The target is a restriction endonuclease domain-containing protein from Salinibacter ruber.

Target sequence: MPTTARAADHQERWHEIISDPGLRELPYTVETNHRGQIVLSPRKNRHSVVQEQIQGLLDEHAPDGLQPTEFAIATAGGVKVADVIWMSPGRWEHMQETGDPSTLAPEICVEVMPESNDWESND

Starting binder: MPAAPVRKIRFLALGEGESAAEMRRRKRRIVRAIERRLGVEVESEEADEEDVDEFLAQLARLQ

Predicted starting complex, target first:
């Protein structure tokens, strides 16, 4: 019960946040943390190429599903946006029943983690 | 052209039954294709509905 109730609270917080048009114009992925605070993550070009390659493989091997971009999911830990998602059409129907953002996750979530170049390495 | 490695793939196993088994086979095929194309080893996990919520919540902790 607490996990679902927390996700619903994050849905409501999200609606407050996305009503601000200034946030939509930023070149950042918008998420929230467990306290409902805004977290901005700049998108890296390197990650976008890998994400497109994974989406292509999903299209090749699982063409019957959907791969929306910038798709937010409300969780107990906040509203999250995975790097790549895939969902069956039937799952999408059920996800729509849980609100916007959905509190029901897609069947496949992919997070692309870069190999460490050590953040303290200087160019 | 080096690409960032894929570290995590998770899927939701839709309950018990043949559709869940078919989804596992599909996931395995996709993971193998990713490993070949990108030249990396993929961490893949099997989950039920409740585990996926935990997976997504843990992504917030990794960031």
């Amino acid at each position: 019960m607490p996990t679902t109730a927390r996700a619903a609270d994050h849905q409501e917080r999200w609606h407050e946040i996305i009503s601000d048009p200034g946030l939509r114009e930023l070149p950042y992925t918008v998420e929230t943390n467990h306290r409902g605070q805004i977290v901005l993550s700049p998108r890296k070009n390197r990650h976008s190429v890998v994400q497109e390659q994974i989406q292509g493989l999903l299209d090749e091997h699982a063409p019957d599903g959907l791969q929306p971009t910038e798709f937010a999911i409300a969780t107990a830990g906040g509203v999250k946006v995975a790097d790549v998602i895939w969902m069956s059409p039937g799952r999408w129907e059920h996800m729509q029943e849980t609100g916007d953002p959905s509190t029901l996750a897609p069947e496949i979530c992919v997070e692309v983690m870069p190999e460490s170049n050590d953040w303290e390495s200087n160019d | 052209m080096p690409a960032a490695p894929v570290r995590k793939i998770r899927f939701l196993a839709l309950g018990e039954g043949e559709s869940a088994a078919e989804m596992r086979r599909r996931k395995r095929r996709i993971v193998r294709a990713i490993e070949r194309r990108l030249g990396v080893e993929v961490e893949s996990e099997e989950a039920d509905e409740e585990d996926v919520d935990e997976f997504l919540a843990q992504l917030a902790r990794l960031q």

All structures and binding outcomes here are predictions from modelled interfaces, not measurements.

## Round 1: position 10

Scoring of R10->H against the target places it below the parent sequence, here the starting binder. R10, on the binder's first strand, only grazes target C109, so its contacts do little to explain why the variant cannot be placed confidently.

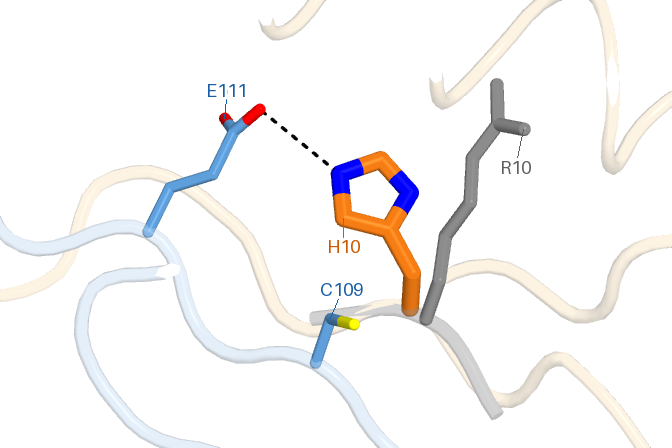
R10->H near target C109 and E111, with the old side chain gray, the new one orange and target residues blue. Throughout, dashed lines are the polar contacts of just the one model drawn; the discussion ignores those that don't recur across predictions.

## Round 2: positions 5, 37 and 57

In silico, P5->Y, R37->F and A57->S together should lower affinity. In the parent, P5 rests on target E115, R37 lies against target L57, and A57 brushes target T75 and G77. The variant has no reliable placement, and no single mutation can be blamed.

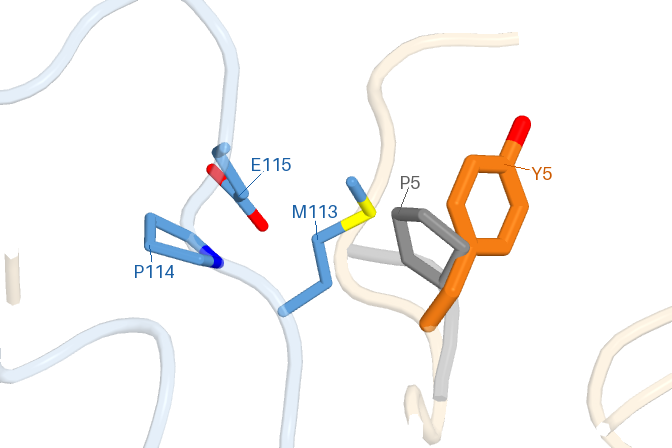
P5->Y beside target M113, P114 and E115.

## Round 3: positions 14, 26 and 37

The L14->F, R26->E, R37->L variant is predicted to bind less strongly than the parent sequence. L14 and R37 originally touch target E107 and L57, while R26, in the first helix, forms a salt bridge with target D64. Reversing that charge could cause repulsion, though the new pose is too uncertain to tell.

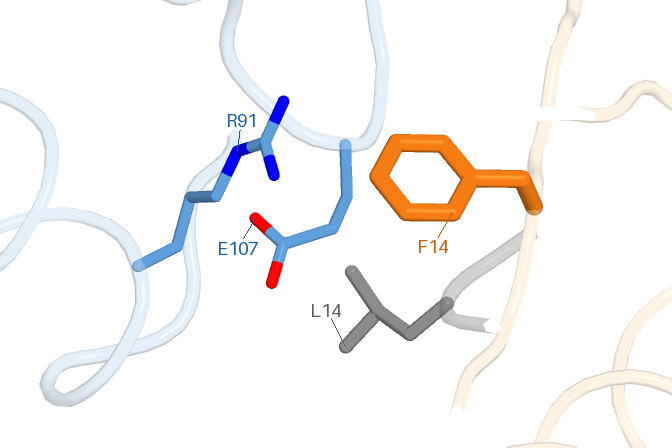
L14->F overlaid on the parent pose, near target R91 and E107.

## Round 4: positions 5, 53 and 60

Combining P5->G, D53->E and A60->H is a large predicted gain for binding. G5 trades proline's packing on target E115 for a backbone hydrogen bond, perhaps helped by glycine's flexibility and free amide hydrogen. H60 hydrogen-bonds to target K80, which alanine hardly reached, while position 53 remains marginal. Binder R10 also settles against target M113. The credit cannot be divided, and all three mutations enter the parent sequence.

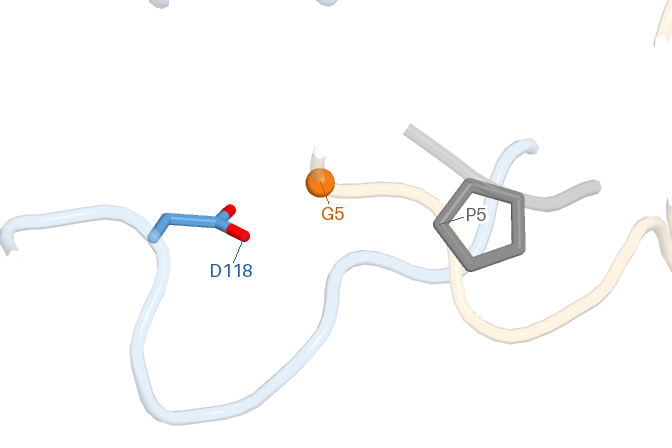
P5->G near target D118, with the old binder overlaid on the new pose.

## Round 5: positions 10, 12 and 26

Computed against the new parent sequence, R10->L, L12->F and R26->K come out negative for binding. K26 keeps the salt bridge to target D64, but the pose shifts: the backbone partner of position 10 moves from target E111 to C109, and that of position 12 from C109 to E107. Binder G5 and R7 lose their backbone bonds, suggesting the strand has slipped into a poorer register.

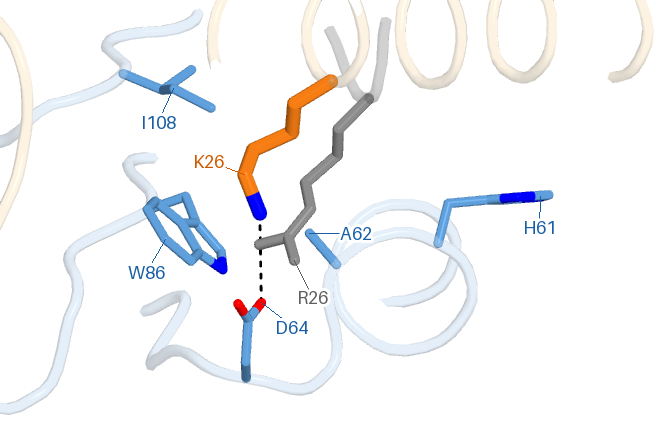
R26->K among target H61, A62, D64, W86 and I108.

## Round 6: positions 56 and 59

Scoring puts L56->D with L59->N far below the parent sequence. L56, in the second helix, sits against target I73 and T75, while L59 skims target K80 and E111. With both leucines made polar, no dependable pose emerges, possibly because hydrophobic contact is lost.

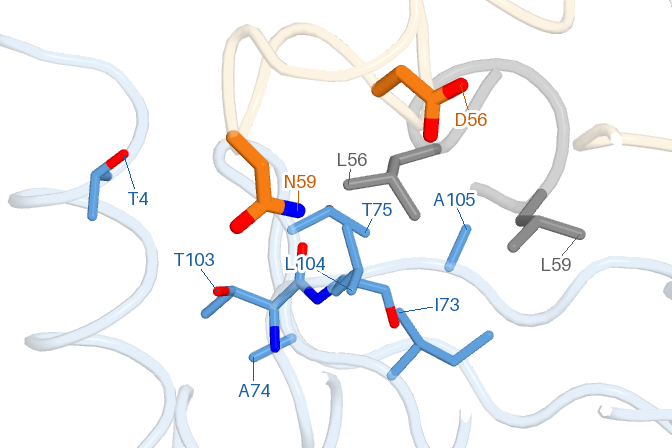
L56->D and L59->N overlaid on the parent pose, near target I73, T75 and A105.

## Round 7: position 56

In silico, L56->Q should sharply lower affinity. This mutation alone is enough to leave the placement uncertain. The patch at target I73 and T75 probably needs a nonpolar partner, since burying an amide costs hydrogen bonds to water.

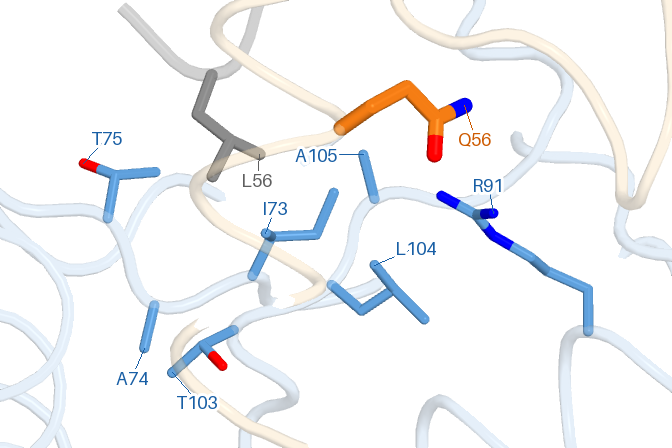
L56->Q overlaid on the parent pose, near target I73, T75 and A105.

## Round 8: positions 5, 9 and 30

From the model, it seems that G5->L, I9->G and I30->V bind much less strongly than the parent sequence. G5 bonds to the target E115 backbone, and I9 and I30 cover target I54 and L58. Shrinking both isoleucines may leave hydrophobic gaps, but the variant yields no trustworthy pose to confirm it.

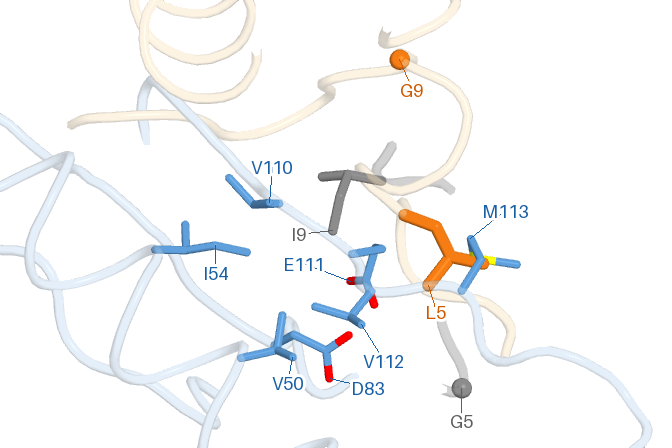
G5->L and I9->G overlaid on the parent pose, near target V50, I54 and V112.

## Round 9: positions 9 and 29

I9->K with R29->H is a large predicted loss for binding. The parent's I9 meets target I54, and R29 leans on target H61. The new placement is unresolved; a charge facing nonpolar I54 is a plausible, though not isolated, cause.

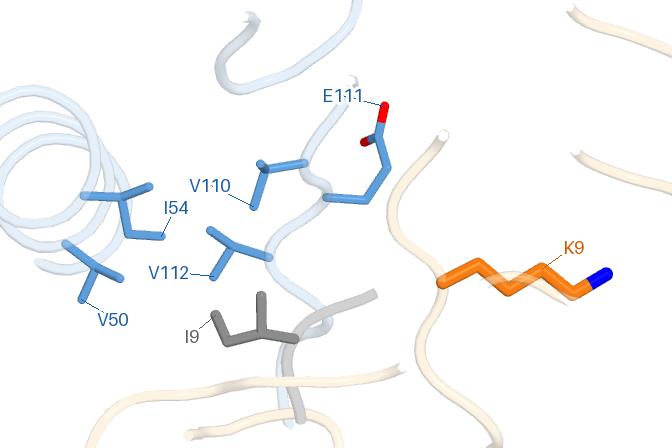
I9->K overlaid on the parent pose, near target V50, I54 and V110.

## Round 10: positions 7 and 14

The computed outcome of R7->E with L14->N is negative relative to the parent sequence. E7 gains a salt bridge to target R46, but loses arginine's backbone bond to target M113 and sits near the like-charged target E115. N14 keeps the backbone bond to target E107 without leucine's packing. Binder R61 gains salt bridges to target D83 and E111, yet the new charge pairs apparently do not compensate.

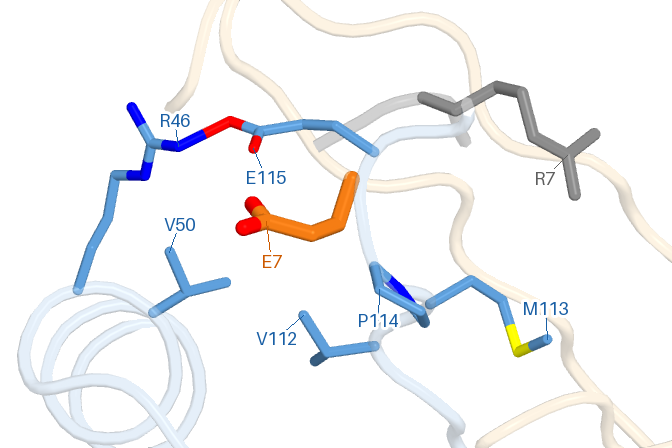
R7->E near target R46, M113 and E115.

## Round 11: positions 9, 56 and 59

Scoring ranks the I9->H, L56->S, L59->I variant far below the parent sequence, without a reliable pose. It replaces the nonpolar partners of target I54 and I73 with polar ones and reshapes the lightly engaged position 59. The result fits the earlier losses involving positions 9 and 56.

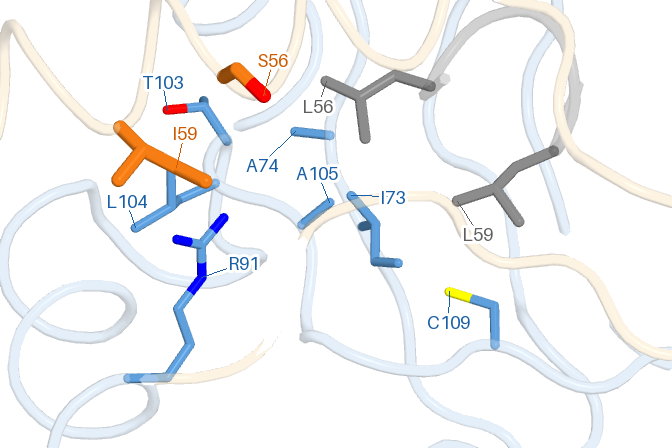
L56->S and L59->I overlaid on the parent pose, near target I73, A105 and C109.

## Round 12: positions 10, 34 and 60

In silico, R10->E, I34->H and H60->Y should greatly lower affinity. In the parent, R10 pairs with the backbone of target E111, I34 touches target L57, and H60 bonds to target K80. An acid near E111 and a polar ring against leucine could both hurt, but the model cannot settle on a pose.

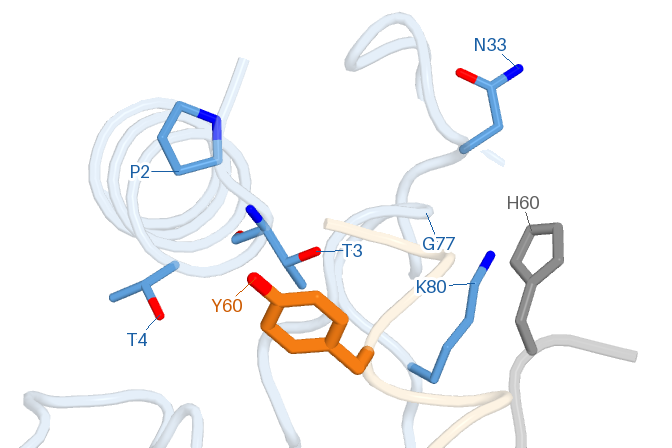
H60->Y overlaid on the parent pose, near target N33, G77 and K80.

## Round 13: positions 12 and 51

The L12->V, D51->E variant is expected to bind more strongly than the parent sequence. V12 keeps the backbone bond to target C109, and position 51 makes no lasting contact either way. Elsewhere, binder H60 gains a hydrogen bond to target E31. Valine's preference for strands may help, but the mutated residues' contacts do not explain the gain. Both mutations are carried forward.

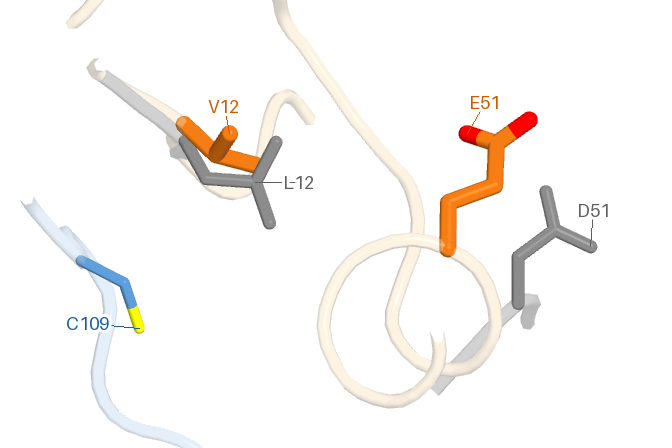
L12->V and D51->E, with target C109.

## Round 14: positions 6, 7 and 23

Together, V6->W, R7->L and M23->V are a heavy predicted loss for binding. The parent fits V6 against target V50 and V112, R7 along target M113 and E115, and M23 against target W86. Tryptophan may be too bulky for the valine's place, although the uncertain pose leaves the cause open.

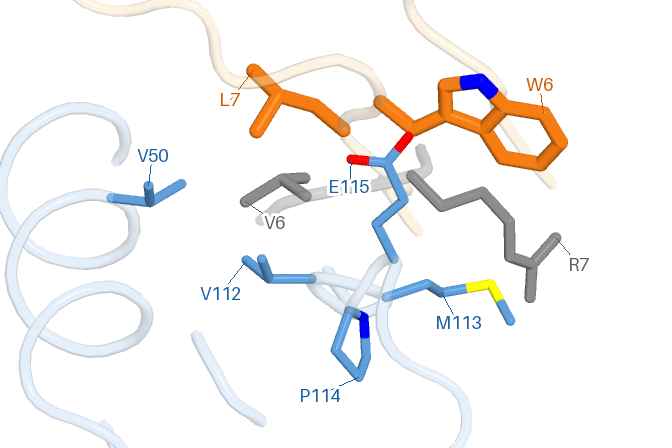
V6->W and R7->L overlaid on the parent pose, near target V50, V112 and M113.

## Round 15: positions 7 and 53

Computed against the parent sequence, R7->L with E53->Y is negative for binding. L7 leaves target M113 and E115 for V50 and V112, while binder V6 loses V112 and G5 loses its backbone bond. Y53 moves from target T75 to T103, L104 and A105, hydrogen-bonding to the T103 backbone. The added packing does not seem to repay the disruption at the start of the strand.

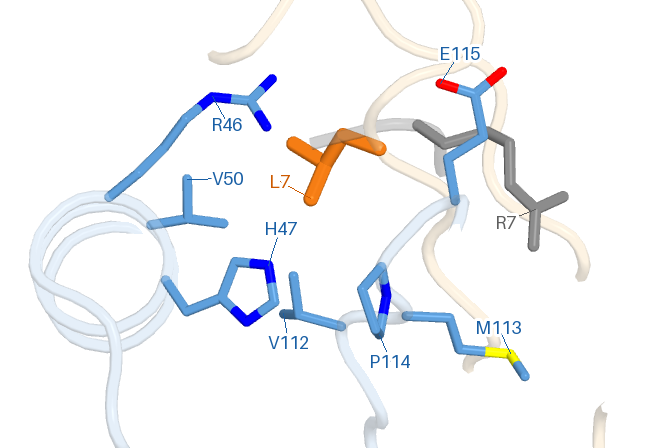
R7->L near target V50, V112, M113 and E115.

## Round 16: positions 10 and 14

Scoring places R10->N with L14->P far below the parent sequence, and no credible pose remains. Asparagine cannot reproduce R10's salt bridge to target E111. Proline lacks an amide hydrogen and fits strands poorly, so it may disturb L14's backbone pairing with target E107.

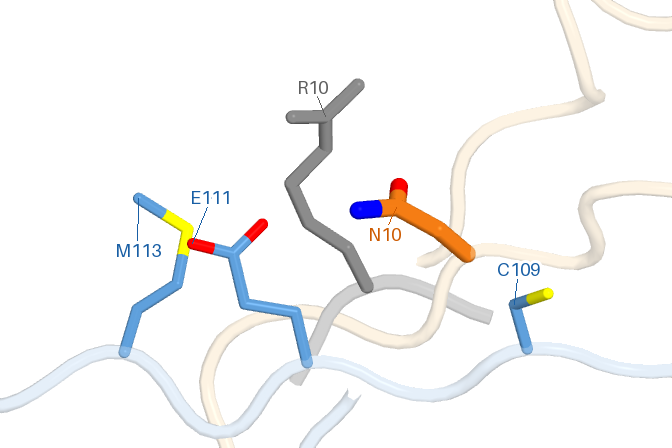
R10->N overlaid on the parent pose, near target C109, E111 and M113.

## Round 17: positions 26 and 56

In silico, R26->I with L56->Q should lower affinity steeply. Isoleucine cannot form the salt bridge to target D64, and glutamine replaces a leucine now lying against target I73 and C109. The pose is again uncertain. Because L56->Q was already damaging alone, this says little about position 26.

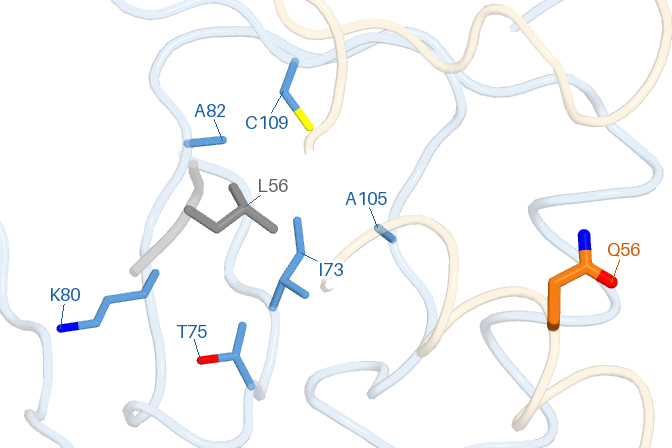
L56->Q overlaid on the parent pose, near target I73, A105 and C109.

## Round 18: position 61

The model suggests that R61->E binds more strongly than the parent sequence. In the binder's tail, R61 had no stable partner. E61 forms a salt bridge with target K80, rests on target N33, and hydrogen-bonds to both the side chain and backbone of target H34. Binder L59 also engages K80. These gains appear to outweigh lost contacts, including R10's salt bridge to target E111 and H60's bond to target D83. E61 joins the parent sequence.

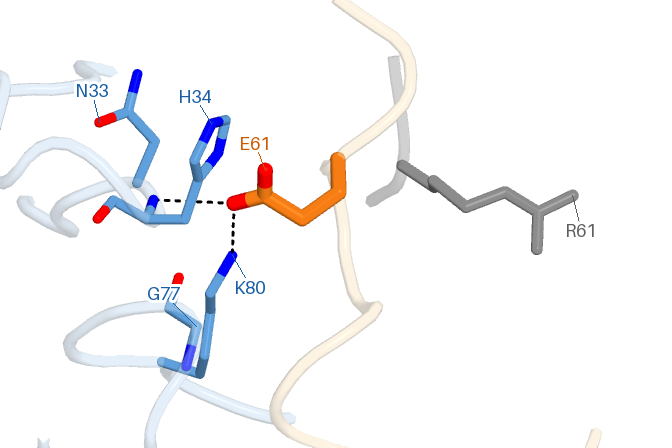
R61->E near target N33, H34 and K80, with the old binder overlaid on the new pose.

## Round 19: positions 21 and 41

A21->E with E41->P is predicted to be roughly binding-neutral. Neither position holds a contact with the target before or after. Elsewhere, changes seem to balance: R10 regains its salt bridge to target E111, for example, while E61 loses a bond to target H34. The parent sequence stays.

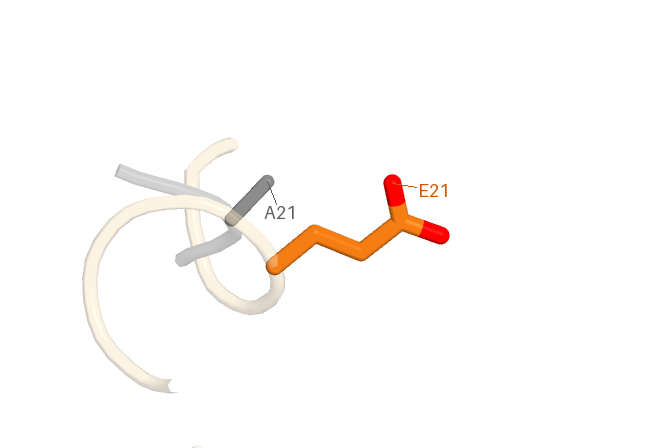
A21->E, with no target residue close enough to draw.

## What the predictions favor

The best design carries P5->G, L12->V, D51->E, D53->E, A60->H and R61->E, and is predicted to bind far better than the start.

Final binder: MPAAGVRKIRFVALGEGESAAEMRRRKRRIVRAIERRLGVEVESEEADEEEVEEFLAQLHELQ

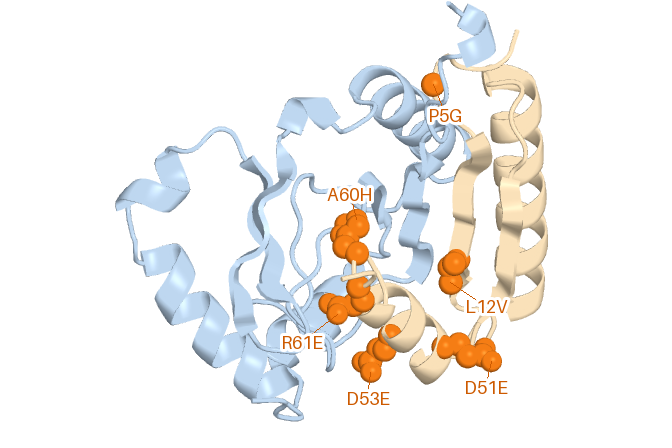
The final complex, with the target pale blue, the binder pale orange and the changed side chains as orange spheres.

The predictions favor a binder whose positions 5 to 14 pair, backbone to backbone, with target residues E107 to E115. They favor glycine at 5, arginine at 7 and 10, and compact nonpolar residues at 6, 9 and 12, though most of these preferences come from combined mutations.

On the helices, binder I30, I34 and L38 cover target I54, L57 and L58, M23 meets target W86, and R26 and E49 supply opposite charges to target D64 and R91. The clearest requirement is a hydrophobic side chain at 56, facing target I73, A105 and C109. The tail is best polar, with histidine at 60 reaching target E31 and E111, and glutamate at 61 reaching target H34 and K80.

The models argue against polar residues at 9 or 56, proline within the paired strand, and new side-chain contacts that come at the expense of backbone pairing.